Designing a minibinder for ribonuclease P protein component 2

The target is ribonuclease P protein component 2 from Thermoplasmata.

Target sequence: MVPHGAGKKNRHRYIGFIIANTEKKLSRREVNNGIKQAFFTLFKEDKPEHFGVKLVRFNGKEGVLHCFHKHKNDIIRLLQSINKINGEHVKLKTVGTSGTIRSLNKKFFNGRLKR

Starting binder: SEALVAENRALIAEAKIKLDKLRIAAEKYEMEDKYNEYKENFESYRFDDAKEAGDPNAEAELKELRQDLKDFITEAIEVRAEVIAIGKARAAQQ

The predicted pose of the binder on its target:
């Protein structure tokens, strides 16, 4: 049997964030587009899928972004670099990270982020 | 450090026990999707992600894995209890 070193899974990391400096609730699509644009600005020729970037929870102001563990610090920097989404001036504040969505939601959002 | 590696090995063993208990409950109440979610997560906790002593990032990586394993154990216990509660509530509606 071929050794499994090349097939090992990337460990999941979940980053909690809050959109500040606006009272307007943004749509999931608007936030996804903003994150994608910031990604290409910072990482140029790379792809969000290579970093595991996926918005997994969002309620209009608070959210959880998935990435692969090894890219955690890069993706925190990406979120903190965002200052405009769909013409709206915003600031994304990262509140913490966790290995599961459940733990992150409980620790930083008091369970508010529904599926 | 050797102590941190030993602690993580013990936590992996405990996590496997809790995962097996969740599997049994999930199978009983036809909620295998809950088990499969945690099984996939557990399989990502490989010791070969830990680096040798002397790597400046090795201790930080081992400490983060330790916290992730502690969180996993807590969650597996809680999710199992929720699976059992949901399963019993469904039966009571019959």
């Amino acid at each position: 049997m071929v050794p499994h070193g090349a097939g090992k899974k990337n460990r999941h990391r979940y980053i909690g964030f809050i959109i500040a400096n606006t009272e307007k609730k943004l749509s999931r699509r608007e936030v996804n587009n903003g994150i994608k644009q910031a990604f290409f600005t910072l990482f140029k020729e790379d792809k969000p899928e290579h970093f595991g970037v996926k918005l997994v929870r969002f309620n209009g102001k608070e959210g959880v972004l998935h990435c692969f563990h090894k890219h955690k610090n890069d993706i925190i920097r990406l979120l903190q670099s965002i200052n405009k989404i769909n013409g709206e001036h915003v600031k994304l504040k990262t509140v913490g990270t966790s290995g599961t969505i459940r733990s992150l939601n409980k620790k930083f959002f008091n369970g508010r982020l529904k599926r | 450090s050797e102590a941190l590696v030993a602690e993580n090995r013990a936590l992996i063993a405990e996590a496997k026990i809790k995962l097996d208990k969740l599997r049994i409950a999930a199978e009983k109440y036809e909620m295998e999707d809950k088990y499969n979610e945690y099984k996939e997560n557990f399989e990502s906790y490989r010791f070969d992600d830990a680096k040798e002593a002397g790597d400046p990032n090795a201790e930080a990586e081992l400490k983060e894995l330790r916290q992730d394993l502690k969180d996993f154990i807590t969650e597996a216990i809680e999710v199992r209890a929720e699976v059992i509660a949901i399963g019993k509530a469904r039966a009571a509606q019959q």

All structures and binding effects here are computed estimates, and none has been tested by experiment.

We begin with Lys21→Glu + Ser44→Phe + Arg46→Leu in the binder, which ranks far lower than the starting design, our baseline. Originally, Ser44 grazes the target loop at Lys9, Asn10 and Arg11, Arg46 grazes Lys9, and Lys21 has no lasting contact. The variant cannot be placed reliably on the target. A phenyl ring may crowd that loop, though any of the three mutations could be responsible.

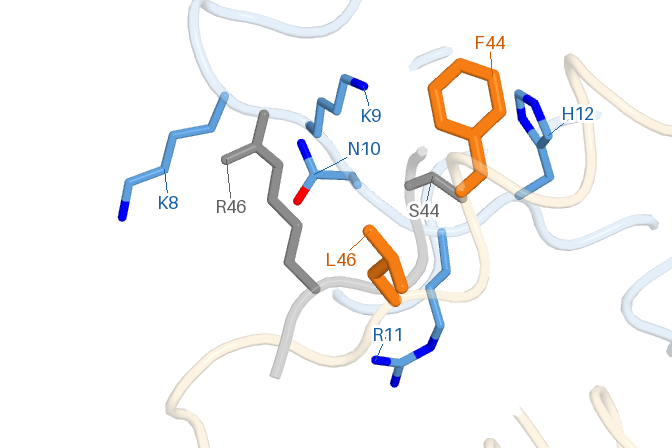
Ser44→Phe and Arg46→Leu near target residues Lys8 to His12, with old side chains in gray, new ones in orange and the target's residues in blue. The close-ups each come from a single predicted structure, whose polar contacts are dashed; the description keeps to bonds found in a majority of the models.

Ser44→Trp + Asp68→Thr is predicted to weaken binding greatly. The binder's Asp68 forms salt bridges with the target's Arg11 and Arg13, which neutral threonine cannot do, and tryptophan brings a large ring to position 44. With no dependable model of the complex, both lost charge and crowding are plausible causes.

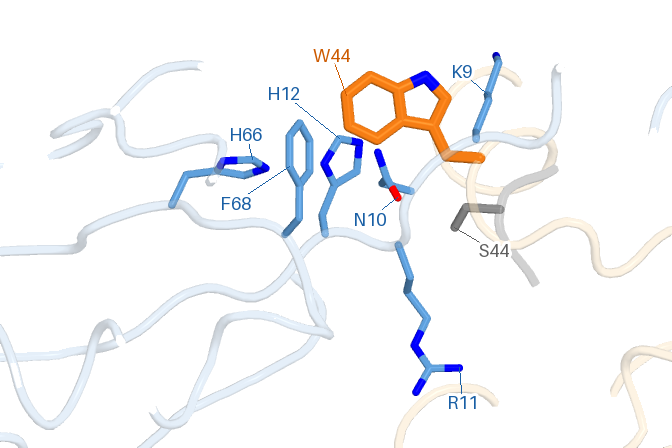
Ser44→Trp laid onto the earlier design's pose, with target Lys9 to His12, His66 and Phe68.

With Asn41→Gln + Gly54→Pro + Glu59→Ile, the design is much less likely to bind, by the model, and its placement becomes uncertain. Of the three original residues, only Asn41 reaches the target, lightly, at Gly99 and Thr100. The contacts explain little, though proline in place of a flexible glycine might strain the binder's loop.

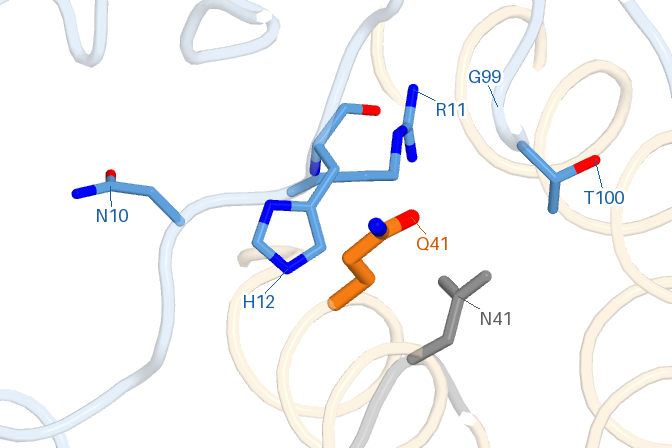
Asn41→Gln laid onto the earlier design's pose, with target Asn10 to His12, Gly99 and Thr100.

Next comes Tyr38→Trp + Glu75→Val, which is expected to reduce affinity. The binder's Glu75 rests against the target's Thr100 and Arg102 and hydrogen-bonds to Thr100 and the Ser103 backbone, while Tyr38 just brushes Arg102. Valine's side chain cannot make hydrogen bonds, which may be why no clear binding arrangement emerges, but the larger ring could also contribute.

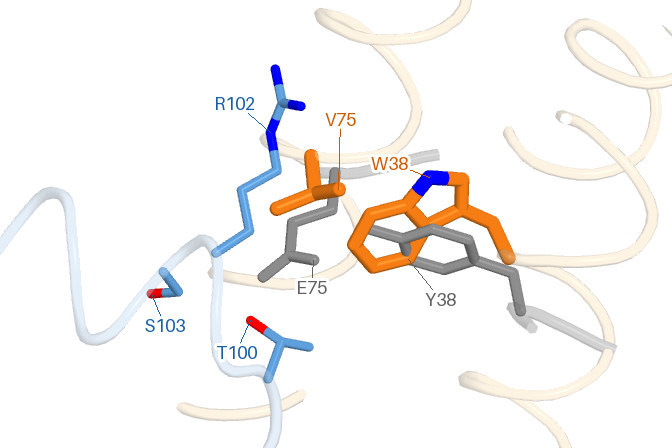
Glu75→Val and Tyr38→Trp beside target Thr100, Arg102 and Ser103.

Ala10→Ser + Glu52→Leu ranks higher, and both mutations enter the baseline. Neither position holds a steady target contact before or after. Elsewhere, the binder's Glu64 settles against the target's His69 and gives up its salt bridge to Arg11. Any benefit is presumably indirect, and the contacts do not account for it.

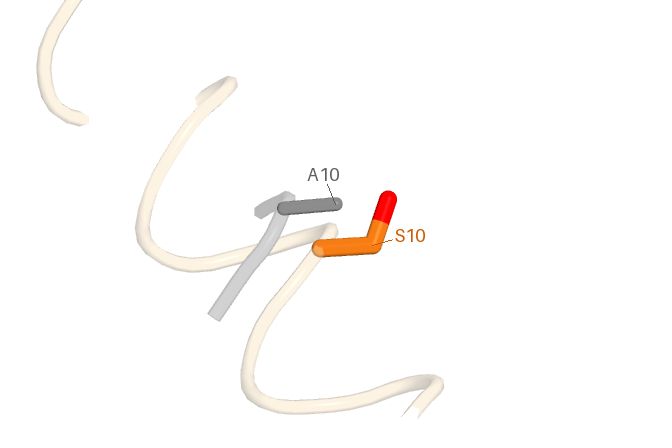
Ala10→Ser, with no target residue close enough to be drawn.

Tyr38→Glu + Glu61→Gln + Glu64→Asp is expected to reduce affinity sharply. In the baseline, Glu61 and Glu64 both hydrogen-bond to the target's His69, and Glu64 also pairs with Arg13 and Lys72. This step neutralizes one acid, shortens the other and removes the ring at 38. The model finds no convincing complex, so we cannot apportion the loss.

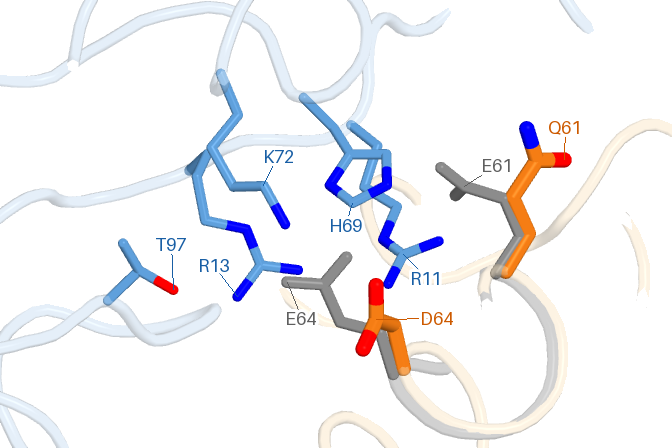
Glu64→Asp and Glu61→Gln laid onto the earlier design's pose, with target Arg11, Arg13, His69, Lys72 and Thr97.

The step Glu64→Asp + Gln67→Lys + Glu78→Asp ranks lower. Asp64 pairs with the target's Arg11 and Arg13 but misses His69 and Lys72. Asp78 only skims Arg102 and Lys106, where glutamate forms salt bridges. Lys67 loses glutamine's faint contact with the target's Lys107, and the binder's Asp71 loses its bridge to that lysine. Aspartate is one carbon shorter than glutamate, so reach may matter as well as charge.

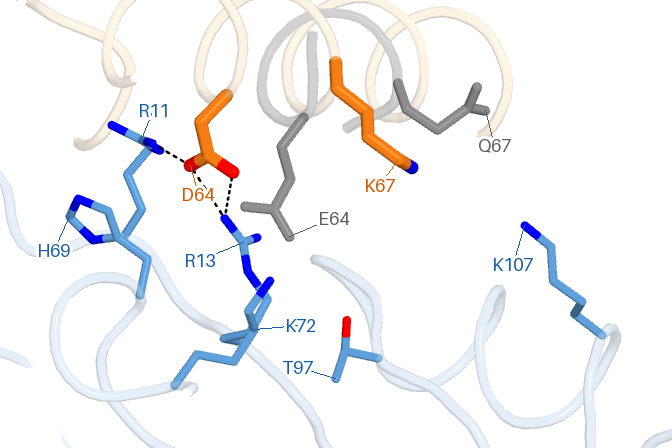
Glu64→Asp and Gln67→Lys with target Arg11, Arg13, His69, Lys72, Thr97 and Lys107.

Asp33→Gly + Asn41→Leu is predicted to strengthen binding, and we carry both forward. Leucine lies against the target's Thr100, which asparagine only brushes, perhaps finding a nonpolar partner in the threonine methyl group. Position 33 has no steady contact either way. The gain comes even though the binder's Glu61 loses its hydrogen bond to target His69 and its Lys51 approaches the like-charged target Lys8.

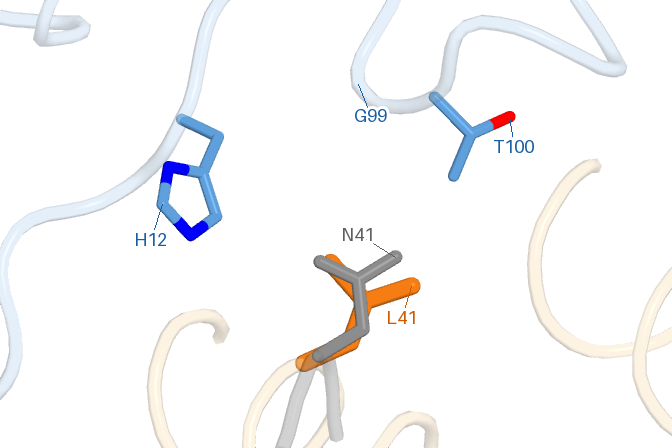
Asn41→Leu beside target His12, Gly99 and Thr100.

By the model, Lys39→Arg + Ser44→Arg + Leu65→Lys makes binding far less likely. The baseline's Ser44 now sits against the target's Arg11, Leu65 grazes the same arginine, and Lys39 has no lasting contact. Two new positive charges near Arg11 would be expected to repel it, though the variant has no trustworthy placement in which to check this.

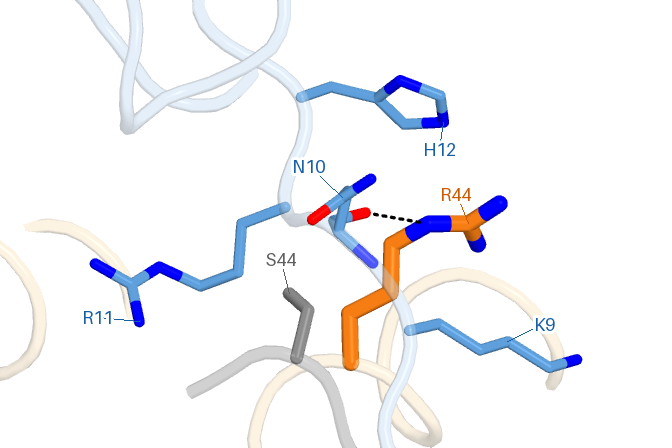
Ser44→Arg near target Lys9, Asn10, Arg11 and His12.

Lys34→Glu + Leu41→Asn ranks far below the baseline. Asn41 trades leucine's contact with the target's Thr100 for a hydrogen bond to the Gly99 backbone, and position 34 stays without a steady partner. The binder even gains a salt bridge from Glu37 to the target's Arg115. These contacts do not explain so large a drop.

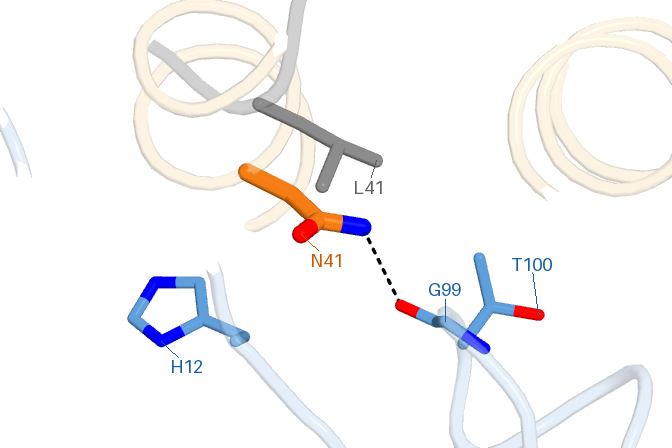
Leu41→Asn beside target His12, Gly99 and Thr100.

For Ile12→Phe + Ser44→Ala + Asp55→Asn, the prediction is weaker binding. Alanine lies against the target's Arg11 just as serine does, and binder positions 12 and 55 stay out of steady contact. The cause is unclear and could lie within the binder's own fold.

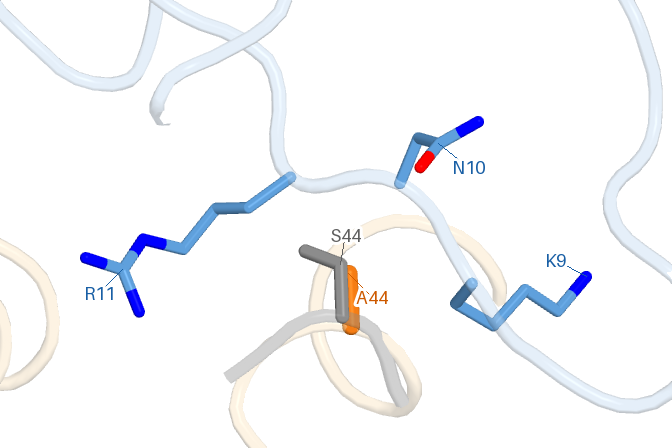
Ser44→Ala near target Lys9, Asn10 and Arg11.

Leu41→Asn + Asp49→Phe + Phe72→Leu is expected to enhance affinity and becomes the baseline. Asn41 returns to light contact with the target's His12, Gly99 and Thr100, while positions 49 and 72 have no steady partners before or after. The binder's Asp48 gains a salt bridge to target Arg11, and its Lys51 is no longer close to target Lys8. Better charge matching may be the reason. Leucine at 41 is evidently dispensable here, which casts some suspicion on Lys34→Glu in the earlier pairing.

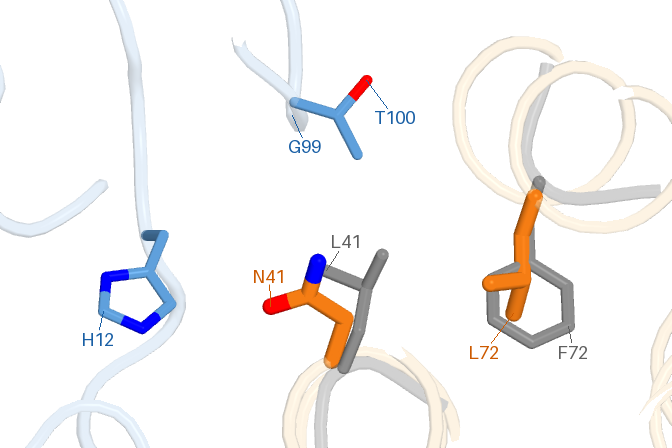
Leu41→Asn and Phe72→Leu, with target His12, Gly99 and Thr100.

Tyr38→Gly + Glu64→His ranks much lower, leaving the binder's position unresolved. Histidine lacks the negative charge with which Glu64 engages the target's Arg13 and Lys72. Glycine removes a ring that brushes the target's Thr100 and Arg102, and it may also loosen the binder's second helix.

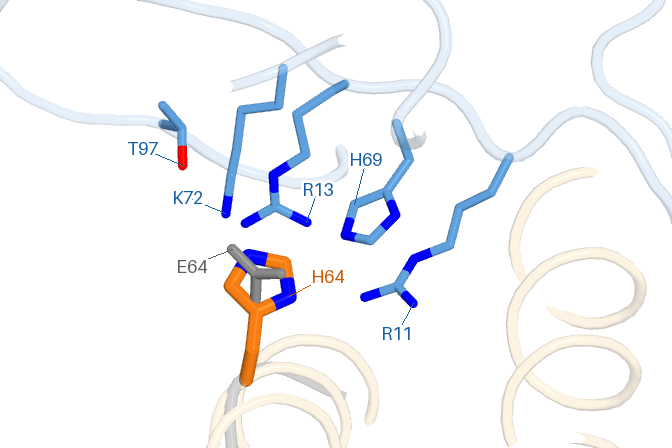
Glu64→His laid onto the earlier design's pose, with target Arg11, Arg13, His69, Lys72 and Thr97.

A large loss of affinity is predicted for Tyr38→Asp + Tyr45→Thr. Both rings disappear, including that of Tyr45, which lies against the target's Arg11, and no reliable complex results. Every replacement of Tyr38 so far accompanies a loss, but always alongside another interface mutation, so its own importance remains uncertain.

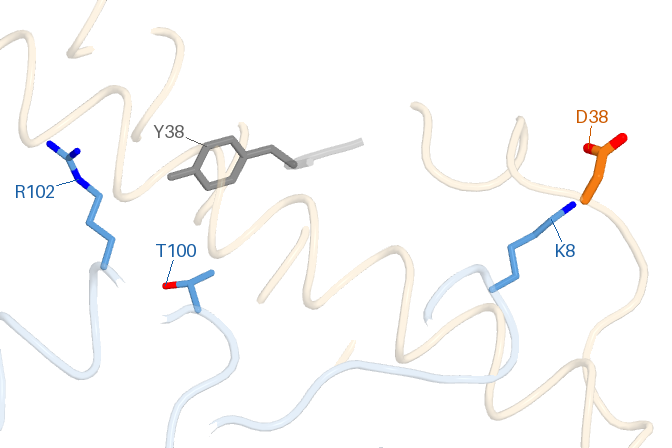
Tyr38→Asp laid onto the earlier design's pose, with target Lys8, Thr100 and Arg102.

Asp48→Glu + Glu78→Arg leaves the design far less likely to bind, by the model, with no settled placement. The first mutation lengthens the acid paired with the target's Arg11. The second puts a positive charge where Glu78 bridges the target's Arg102 and Lys106. That reversal is the likelier culprit, although it is not tested alone.

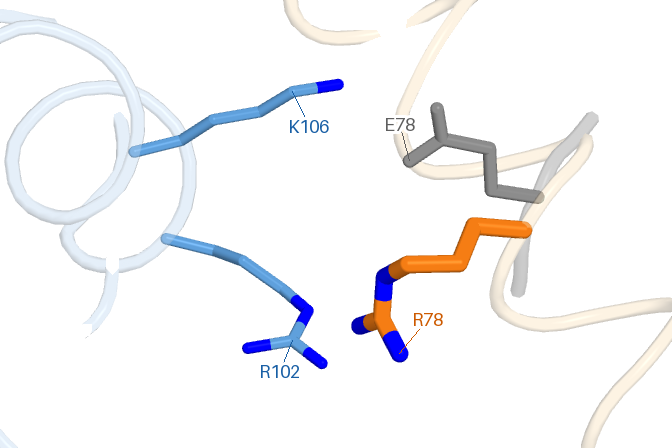
Glu78→Arg beside target Arg102 and Lys106.

Phe47→Asp + Glu75→Asp ranks about level with the baseline, which stays as it is. Asp47 loses the ring's contact with the target's Lys8 and Lys9. Asp75 keeps the hydrogen bond to Thr100 and the contact with Arg102, but no longer bonds to the Ser103 backbone. Elsewhere, the binder's Val79 meets target Arg102, while its Glu64 loses the hydrogen bond to target His69. A shorter acid at 75 seems tolerable, at least in this combination.

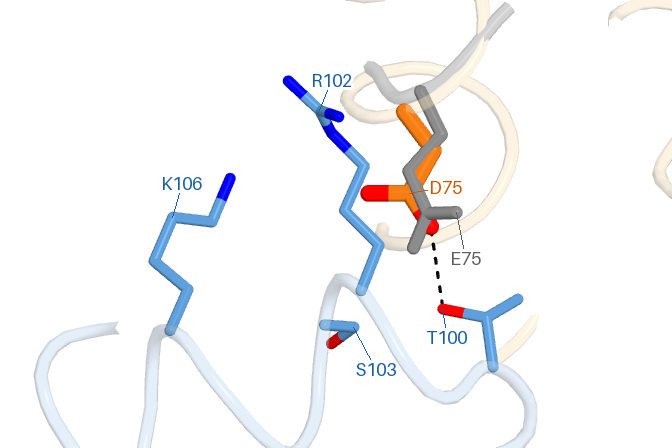
Glu75→Asp with target Thr100, Arg102, Ser103 and Lys106.

The best design overall carries Ala10→Ser + Asp33→Gly + Asp49→Phe + Glu52→Leu + Phe72→Leu, with position 41 back at asparagine. It ranks far higher than the start, and its interface is modelled with confidence. None of the five changed residues makes a steady target contact, so they probably act through the binder's shape or positioning.

Final binder: SEALVAENRSLIAEAKIKLDKLRIAAEKYEMEGKYNEYKENFESYRFDFAKLAGDPNAEAELKELRQDLKDLITEAIEVRAEVIAIGKARAAQQ

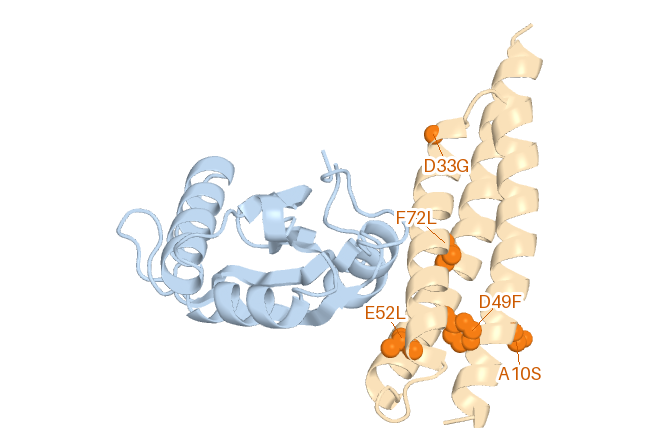
The final complex, with the target in pale blue, the binder in pale orange and side chains that differ from the start as orange spheres.

What the predictions favor against this positively charged surface is a row of acids along the binder's third helix. Glu64 meets the target's Arg13, His69 and Lys72, Asp68 meets Arg11 and Arg13, Asp71 meets Lys107, Glu78 meets Arg102 and Lys106, and Glu82 meets Arg102. Glutamate's reach appears useful at 64 and 78, while position 75 seems to accept either acid as a hydrogen-bond partner for the target's Thr100.

On the binder's second helix, the predictions favor a small Ser44, an aromatic Tyr45 and an acidic Asp48 around the target's Arg11. Position 41 can be asparagine or leucine, and Phe47, which lies against the target's Lys8 and Lys9, appears replaceable. They argue against bulk at 44, positive charges facing the target's arginines and lysines, and removing the acids at 64, 68, 75 or 78, although each of these lessons rests on mutations made in combination.